# Mutational analysis of a minibinder against H/ACA ribonucleoprotein complex subunit 2

The target is eukaryotic H/ACA ribonucleoprotein complex subunit 2.

Target sequence: MQKVEAPRIKPSPIADAKLQTKILDLLRQALNYKQLKKGANEVLKNLDKGICELVILAADCDPIEIVANIPIKCEEKNVSYCFVSTQASLGRACGISRPVVAASIVQSEGSQLRTQIIEMKDLIDQLFI

Starting binder sequence: NMIEENKQQFELLEAALIKMGEDLLRGSGSEEARRKAEKLFSSAEKAAKAFKKKIARVEKRLQ

The two are predicted to dock like this:
């Protein structure tokens, strides 16, 4: 029955609807090229390996503390990241019916997505302004 | 004021990691707990350094 009022971690930055559509579309393409990794543990492993191009998180993850170390690791590794609105949408973009709290696009030699990934990183980085 | 919001958010994330490391040490004296806590502290320190550089870069672009 005790309530502790403390500053809360919130999902930030959040993509607006237009950017979110572009992000989810790119994730679907990354899945087809086998450059998509899904799941918080897999994303953390790939961040440690230094192979992540960008990371997408779900803003409706409750409690958000479950994924709190992913933004920190992204900042440490200088990897672009942002939140999309729901785990359900992220899960569908990953090709599964389960909710997904985190996904990443990993680098691949000679990737056909290189230009699109670079453009998306720039759009995501602008959310910090 | 996205820059100020991002600074505040980062401070909360950093504090959360430090607290997790402190809680690990408080709960156990084991070598595994110590190693995990040290990894959390190291990650927070590296992230703070990288975040400072990013913010400085962003602030210059806005000027």

All structures and effects on binding described here are computed predictions, not measurements.

## Round 1: L12P/L13P

The binder mutation pair L12P/L13P ranks lower than the starting design, which remains the baseline. Neither design is placed reliably on the target, so their contacts cannot be compared. Proline lacks a backbone amide hydrogen, and two in succession probably disrupt the binder's first helix.

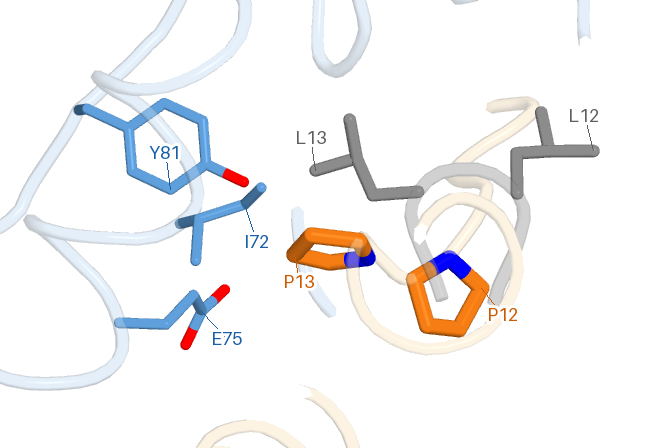
L12P/L13P near target I72, E75 and Y81, with the old binder overlaid on the new pose (old side chains gray, new orange, target residues blue). In every panel, a dashed line is a polar contact in that particular model; only those that persist from model to model count as bonds in the text.

## Round 2: L13F/A47T

L13F/A47T is predicted to be harmful and is dropped. It puts an aromatic ring in the binder's helix 1 and a β-branched threonine, a poorer helix former than alanine, in helix 2. The binding mode stays uncertain, leaving no contacts to explain the decline.

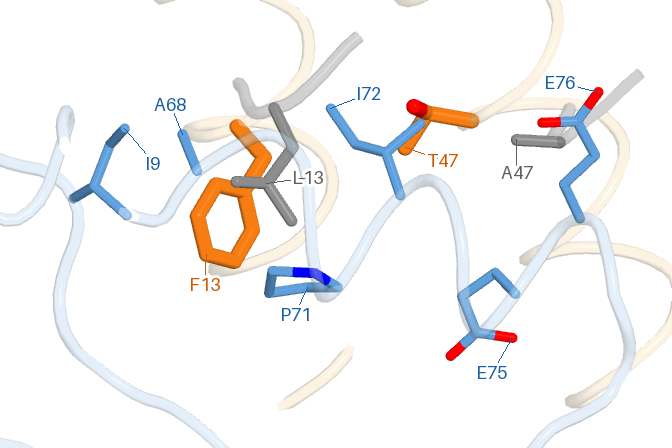
L13F/A47T with target I9, A68, P71, I72, E75 and E76.

## Round 3: L13V

By the score, L13V is inferior to the baseline, so leucine stays. No dependable interface is modelled with either residue. Valine's shorter reach or lower helix propensity may be responsible.

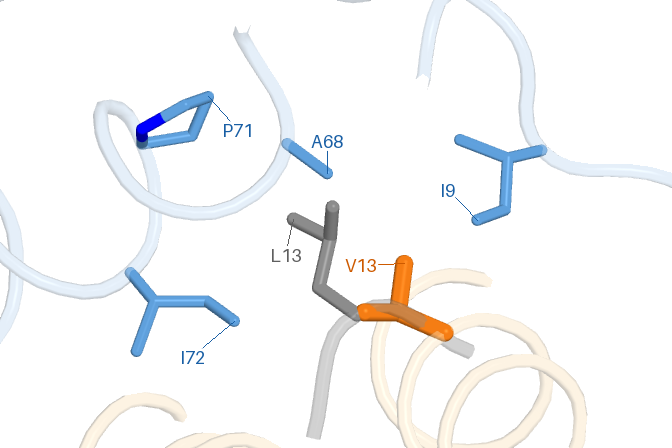
L13V with target I9, A68, P71 and I72.

## Round 4: K54I

K54I is predicted to be harmless, ranking about level with the baseline, and is not adopted. Exchanging a positive charge for a branched hydrocarbon in helix 2 leaves the binder's placement unresolved.

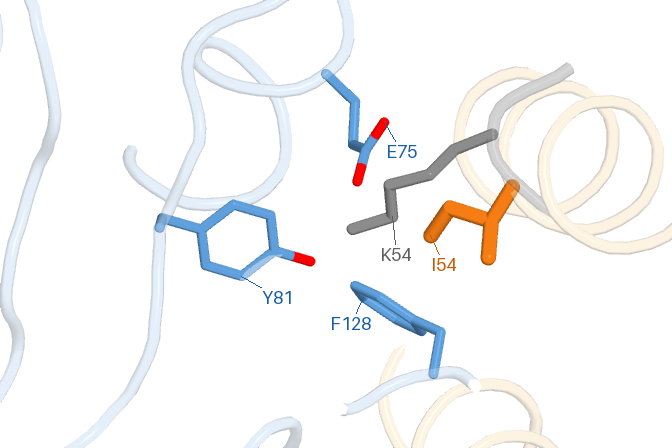
K54I near target E75, Y81 and F128, with the old binder overlaid on the new pose.

## Round 5: K46R/A47F

K46R/A47F is expected to reduce affinity and is discarded. In helix 2, position 46 keeps its positive charge while its neighbour gains a bulky ring. Without a trustworthy complex, the loss has no clear structural explanation.

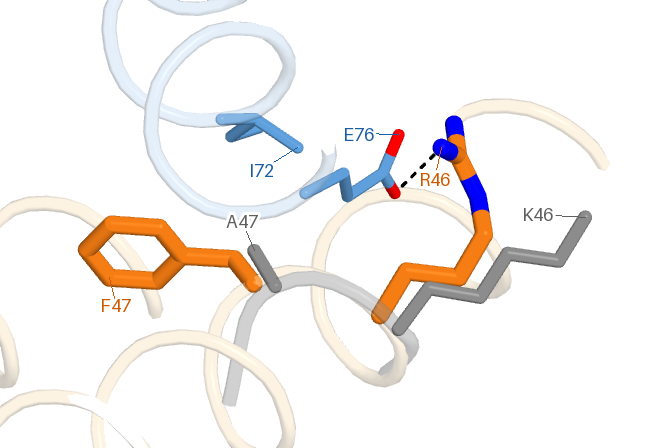
K46R/A47F near target I72 and E76, with the old binder superposed on the new pose.

## Round 6: K46L/A50I

The K46L/A50I variant ranks lower, and the baseline stands. Both mutations make helix 2 more hydrophobic, but the added nonpolar surface yields no well-defined interface.

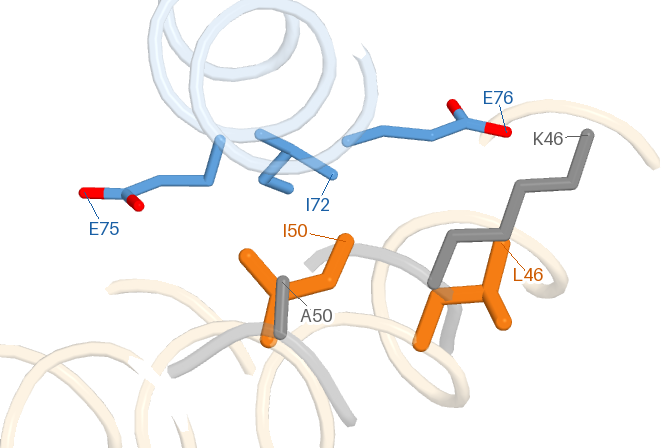
K46L/A50I near target I72, E75 and E76, with the old binder overlaid on the new pose.

## Round 7: Q9R/K46F

Q9R/K46F is inferior by the score and is not kept. Helix 1 gains a positive charge, while helix 2 trades one for an aromatic ring. The docking is too uncertain to show which change matters.

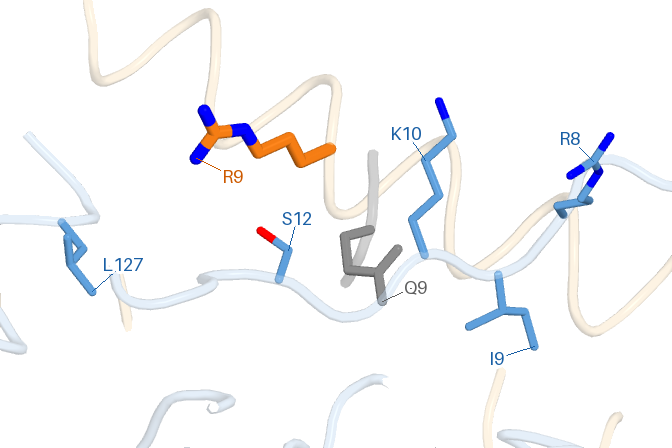
Q9R with target R8, I9, K10, S12 and L127.

## Round 8: S43A/K46G

Reduced affinity is expected for S43A/K46G, which is set aside. The pair removes a hydroxyl and a charged side chain from helix 2. Glycine may also loosen the helix, although no reliable contacts are available to support an explanation.

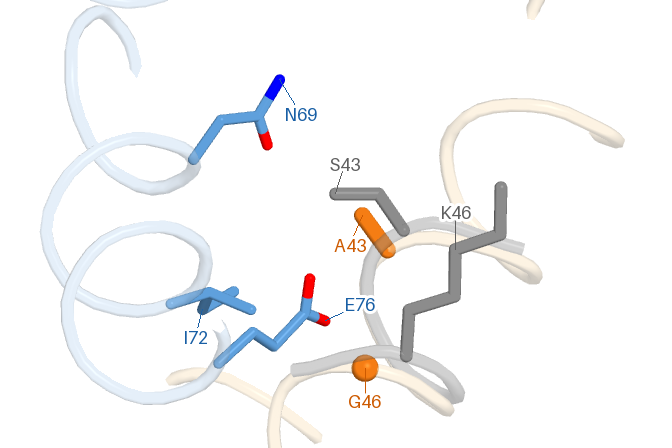
S43A/K46G near target N69, I72 and E76, with the old binder superposed on the new pose.

## Round 9: F10E/K46E

F10E/K46E is predicted to be harmful, leaving the baseline unchanged. Glutamates replace an aromatic residue in helix 1 and a lysine in helix 2. The binder's orientation remains doubtful, so lost hydrophobic surface and added negative charge are only possible causes.

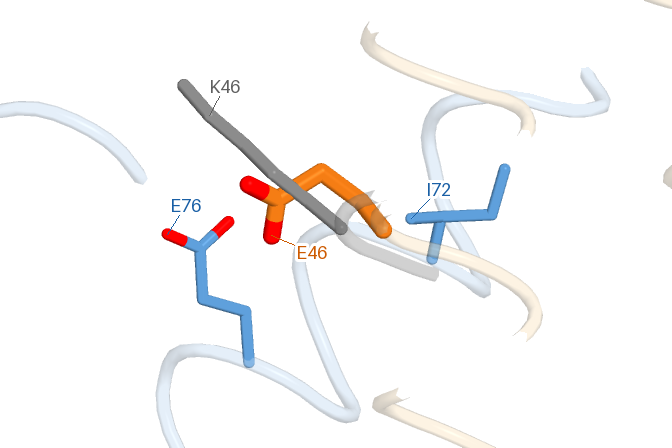
K46E near target I72 and E76, with the old binder overlaid on the new pose.

## Round 10: K39M/K54F

K39M/K54F ranks lower and is rejected. Two lysines of helix 2 become nonpolar, reducing the binder's positive charge. Neither model defines contacts well enough to account for the result.

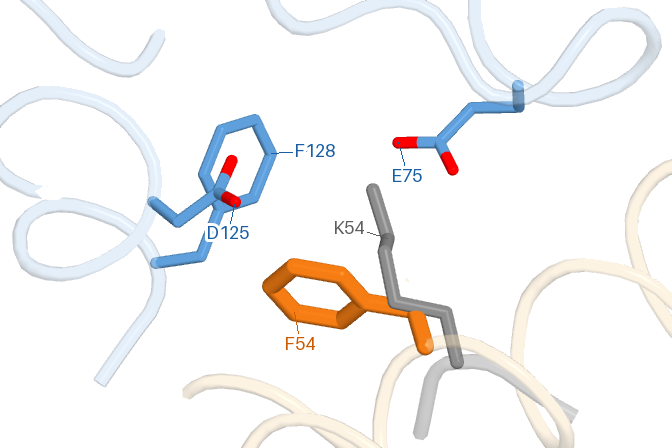
K54F with target E75, D125 and F128.

## Round 11: A47E/F51R

With A47E/F51R, the design is inferior by the score, and the baseline is retained. Two nonpolar residues of helix 2 become charged. Burying them would be costly, but the uncertain placement leaves that a conjecture.

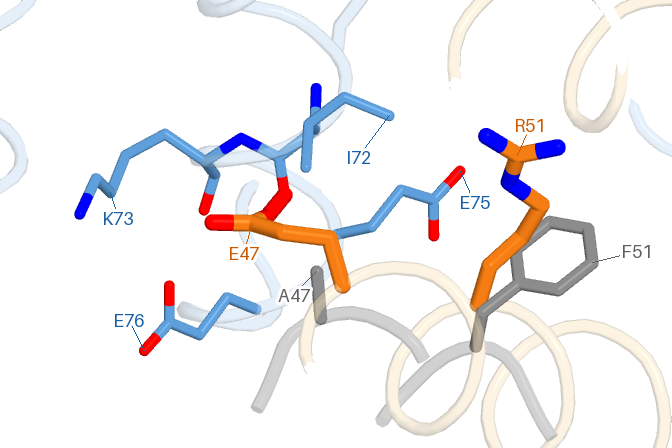
A47E/F51R with target I72, K73, E75 and E76.

## Round 12: A47N

A47N is expected to reduce affinity and is not carried forward. Again, no credible binding mode emerges. Every larger residue tried at binder position 47 accompanies a decline, suggesting a preference for small, helix-favoring alanine, though only this round isolates the position.

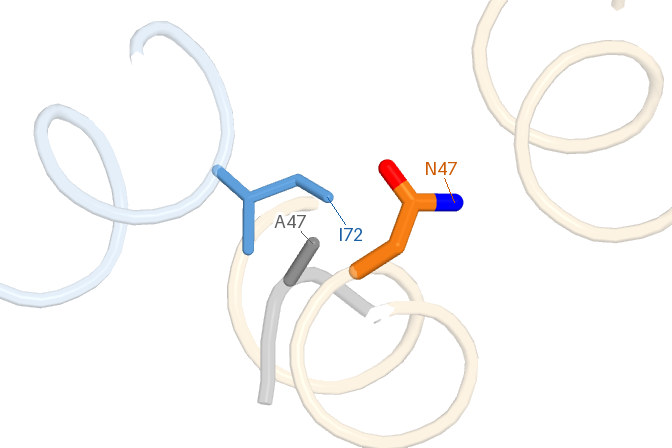
A47N near target I72, with the old binder superposed on the new pose.

## Round 13: L13F

L13F ranks about the same as the baseline and is not adopted. The larger hydrophobic side chain does not settle the binder's position. Its neutrality suggests that the decline in round 2 comes from A47T, alone or in combination.

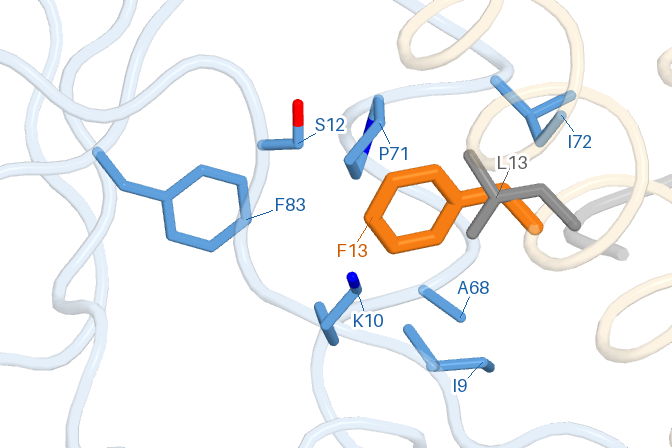
L13F with target I9, K10, S12, A68, P71, I72 and F83.

## Round 14: Q9S/L13R

Q9S/L13R is expected to enhance affinity greatly and becomes the baseline. The previously unplaced binder now adopts a well-defined pose. Its R13, in helix 1, lies against target I9, P71, I72 and F83, and hydrogen-bonds to target Y81 and the backbone of target K10 and S12. Binder S9 only grazes target K10 and S12.

Arginine plausibly suits this site because its aliphatic stem covers nonpolar surface while its guanidinium group donates hydrogen bonds, which leucine, valine, phenylalanine and proline side chains cannot. The contacts point toward R13, but the two mutations are not tested separately.

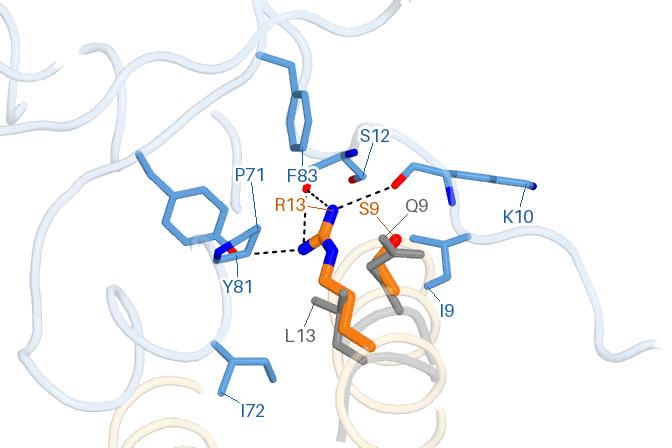
Q9S/L13R with target I9, K10, S12, P71, I72, Y81 and F83.

## Round 15: R13E/A44S

R13E/A44S ranks far lower than the new baseline and is discarded. Beforehand, binder R13 bridges the target's N-terminal loop, the helix bearing I72 and the strand bearing Y81, while binder A44 just brushes target I72. Afterward, the binder has no reliable placement. Shorter, negatively charged glutamate probably cannot reproduce arginine's hydrogen bonds, although A44S may contribute.

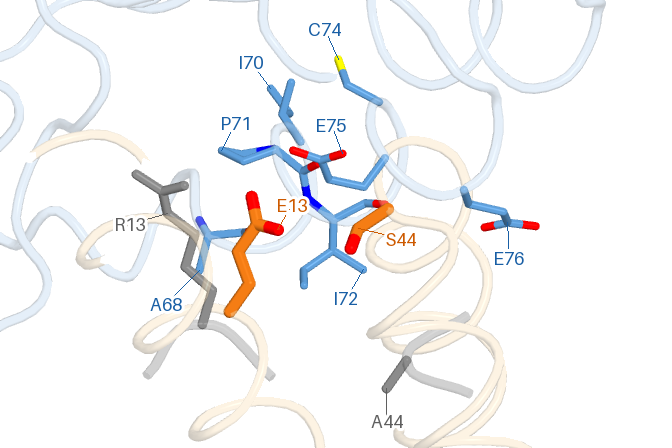
R13E/A44S near target A68, P71, I72, E75 and E76, with the variant overlaid on the earlier design's pose.

## Round 16: S9Q/V58I

S9Q/V58I is superior by the score, and both mutations enter the baseline. Where serine makes only glancing contact, the restored binder Q9 rests against target I9 and K10 and hydrogen-bonds to the backbone of target R8 and K10. Binder position 58 contacts target I129 as either valine or isoleucine, and binder N6 loses its hydrogen bond to target S12. Glutamine's longer reach toward the loop may outweigh that loss, but its effect cannot be separated from that of V58I.

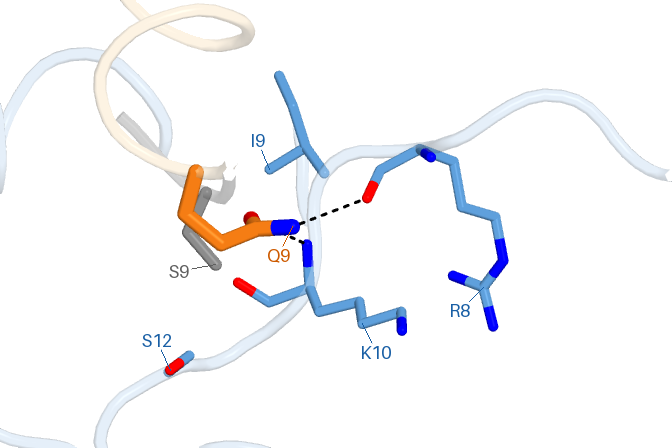
S9Q with target R8, I9, K10 and S12.

## Round 17: L12D/K46E

L12D/K46E is predicted to be harmful and is dropped. Binder L12 covers target P7, R8 and I9, which aspartate scarcely reaches. Binder Q9 and R13 also lose their packing against target I9, and Q9 loses its hydrogen bond to the target K10 backbone. Binder position 46 still meets target E76, now with a like charge. Looser packing on the loop and electrostatic repulsion could each contribute.

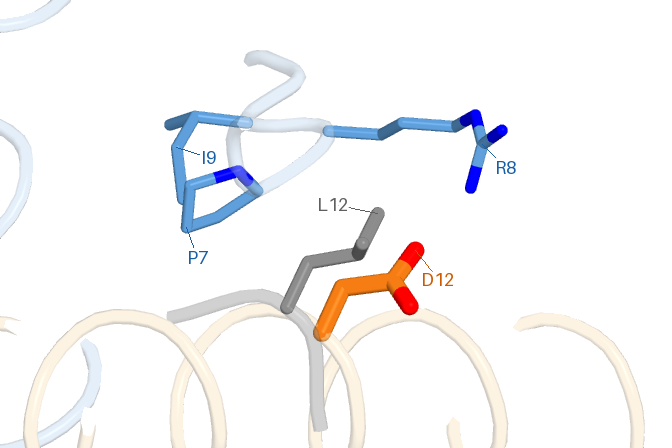
L12D with target P7, R8 and I9.

## Round 18: L17V

L17V ranks far higher and becomes the baseline. This helix 1 position sits against target N69 and I72 both before and after mutation. The gains appear nearby, where binder R13 now contacts target A68 and binder M20 contacts target N69. The smaller valine may let helix 1 settle closer to the target helix.

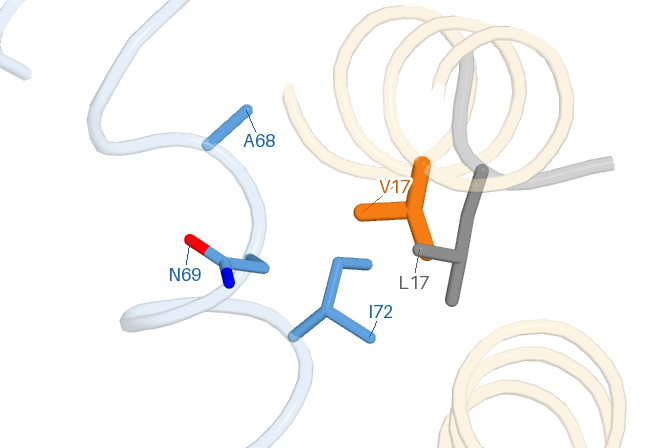
L17V with target A68, N69 and I72.

## Final design and target preferences

The best design carries L13R/L17V/V58I, ranks far higher than the start and has a confidently predicted interface.

Final binder sequence: NMIEENKQQFELREAAVIKMGEDLLRGSGSEEARRKAEKLFSSAEKAAKAFKKKIARIEKRLQ

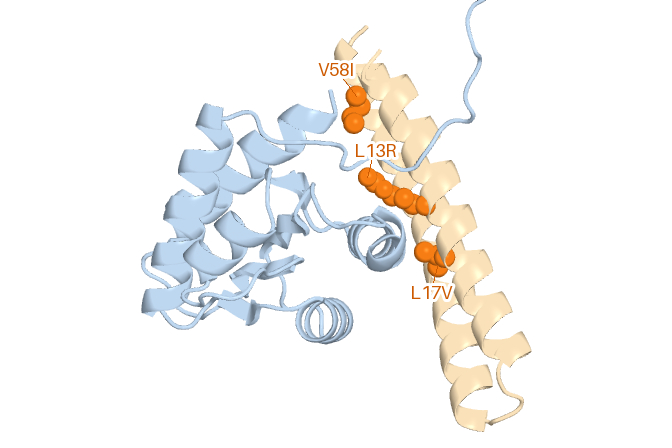
The final complex, with the target pale blue, the binder pale orange and side chains that differ from the start as orange spheres.

The predictions favor a binder whose first helix spans the target's N-terminal loop and the hydrophobic surface around target I72. At its centre they favor arginine at binder position 13, combining nonpolar packing with hydrogen bonds to the loop backbone and target Y81. Alongside it, the best design has a long polar glutamine at 9, a hydrophobic leucine at 12 and a compact valine at 17, the only residue whose benefit is isolated. Binder F10 and M20 extend the packing, while binder M2 and N6 engage target F128.

Charge complementarity surrounds this core in the model, with binder E5, K39 and K54 forming salt bridges to target K10, D48 and E75, respectively. Binder S43 hydrogen-bonds to target E76, binder F51 lies against target E75, and the small binder A47 fits against target I72 and E76.

The predictions argue against prolines in helix 1, acidic residues at binder positions 12, 13 and 46, and larger side chains at 47. These cautions are tentative, since most rest on paired mutations and several on designs whose placement is uncertain.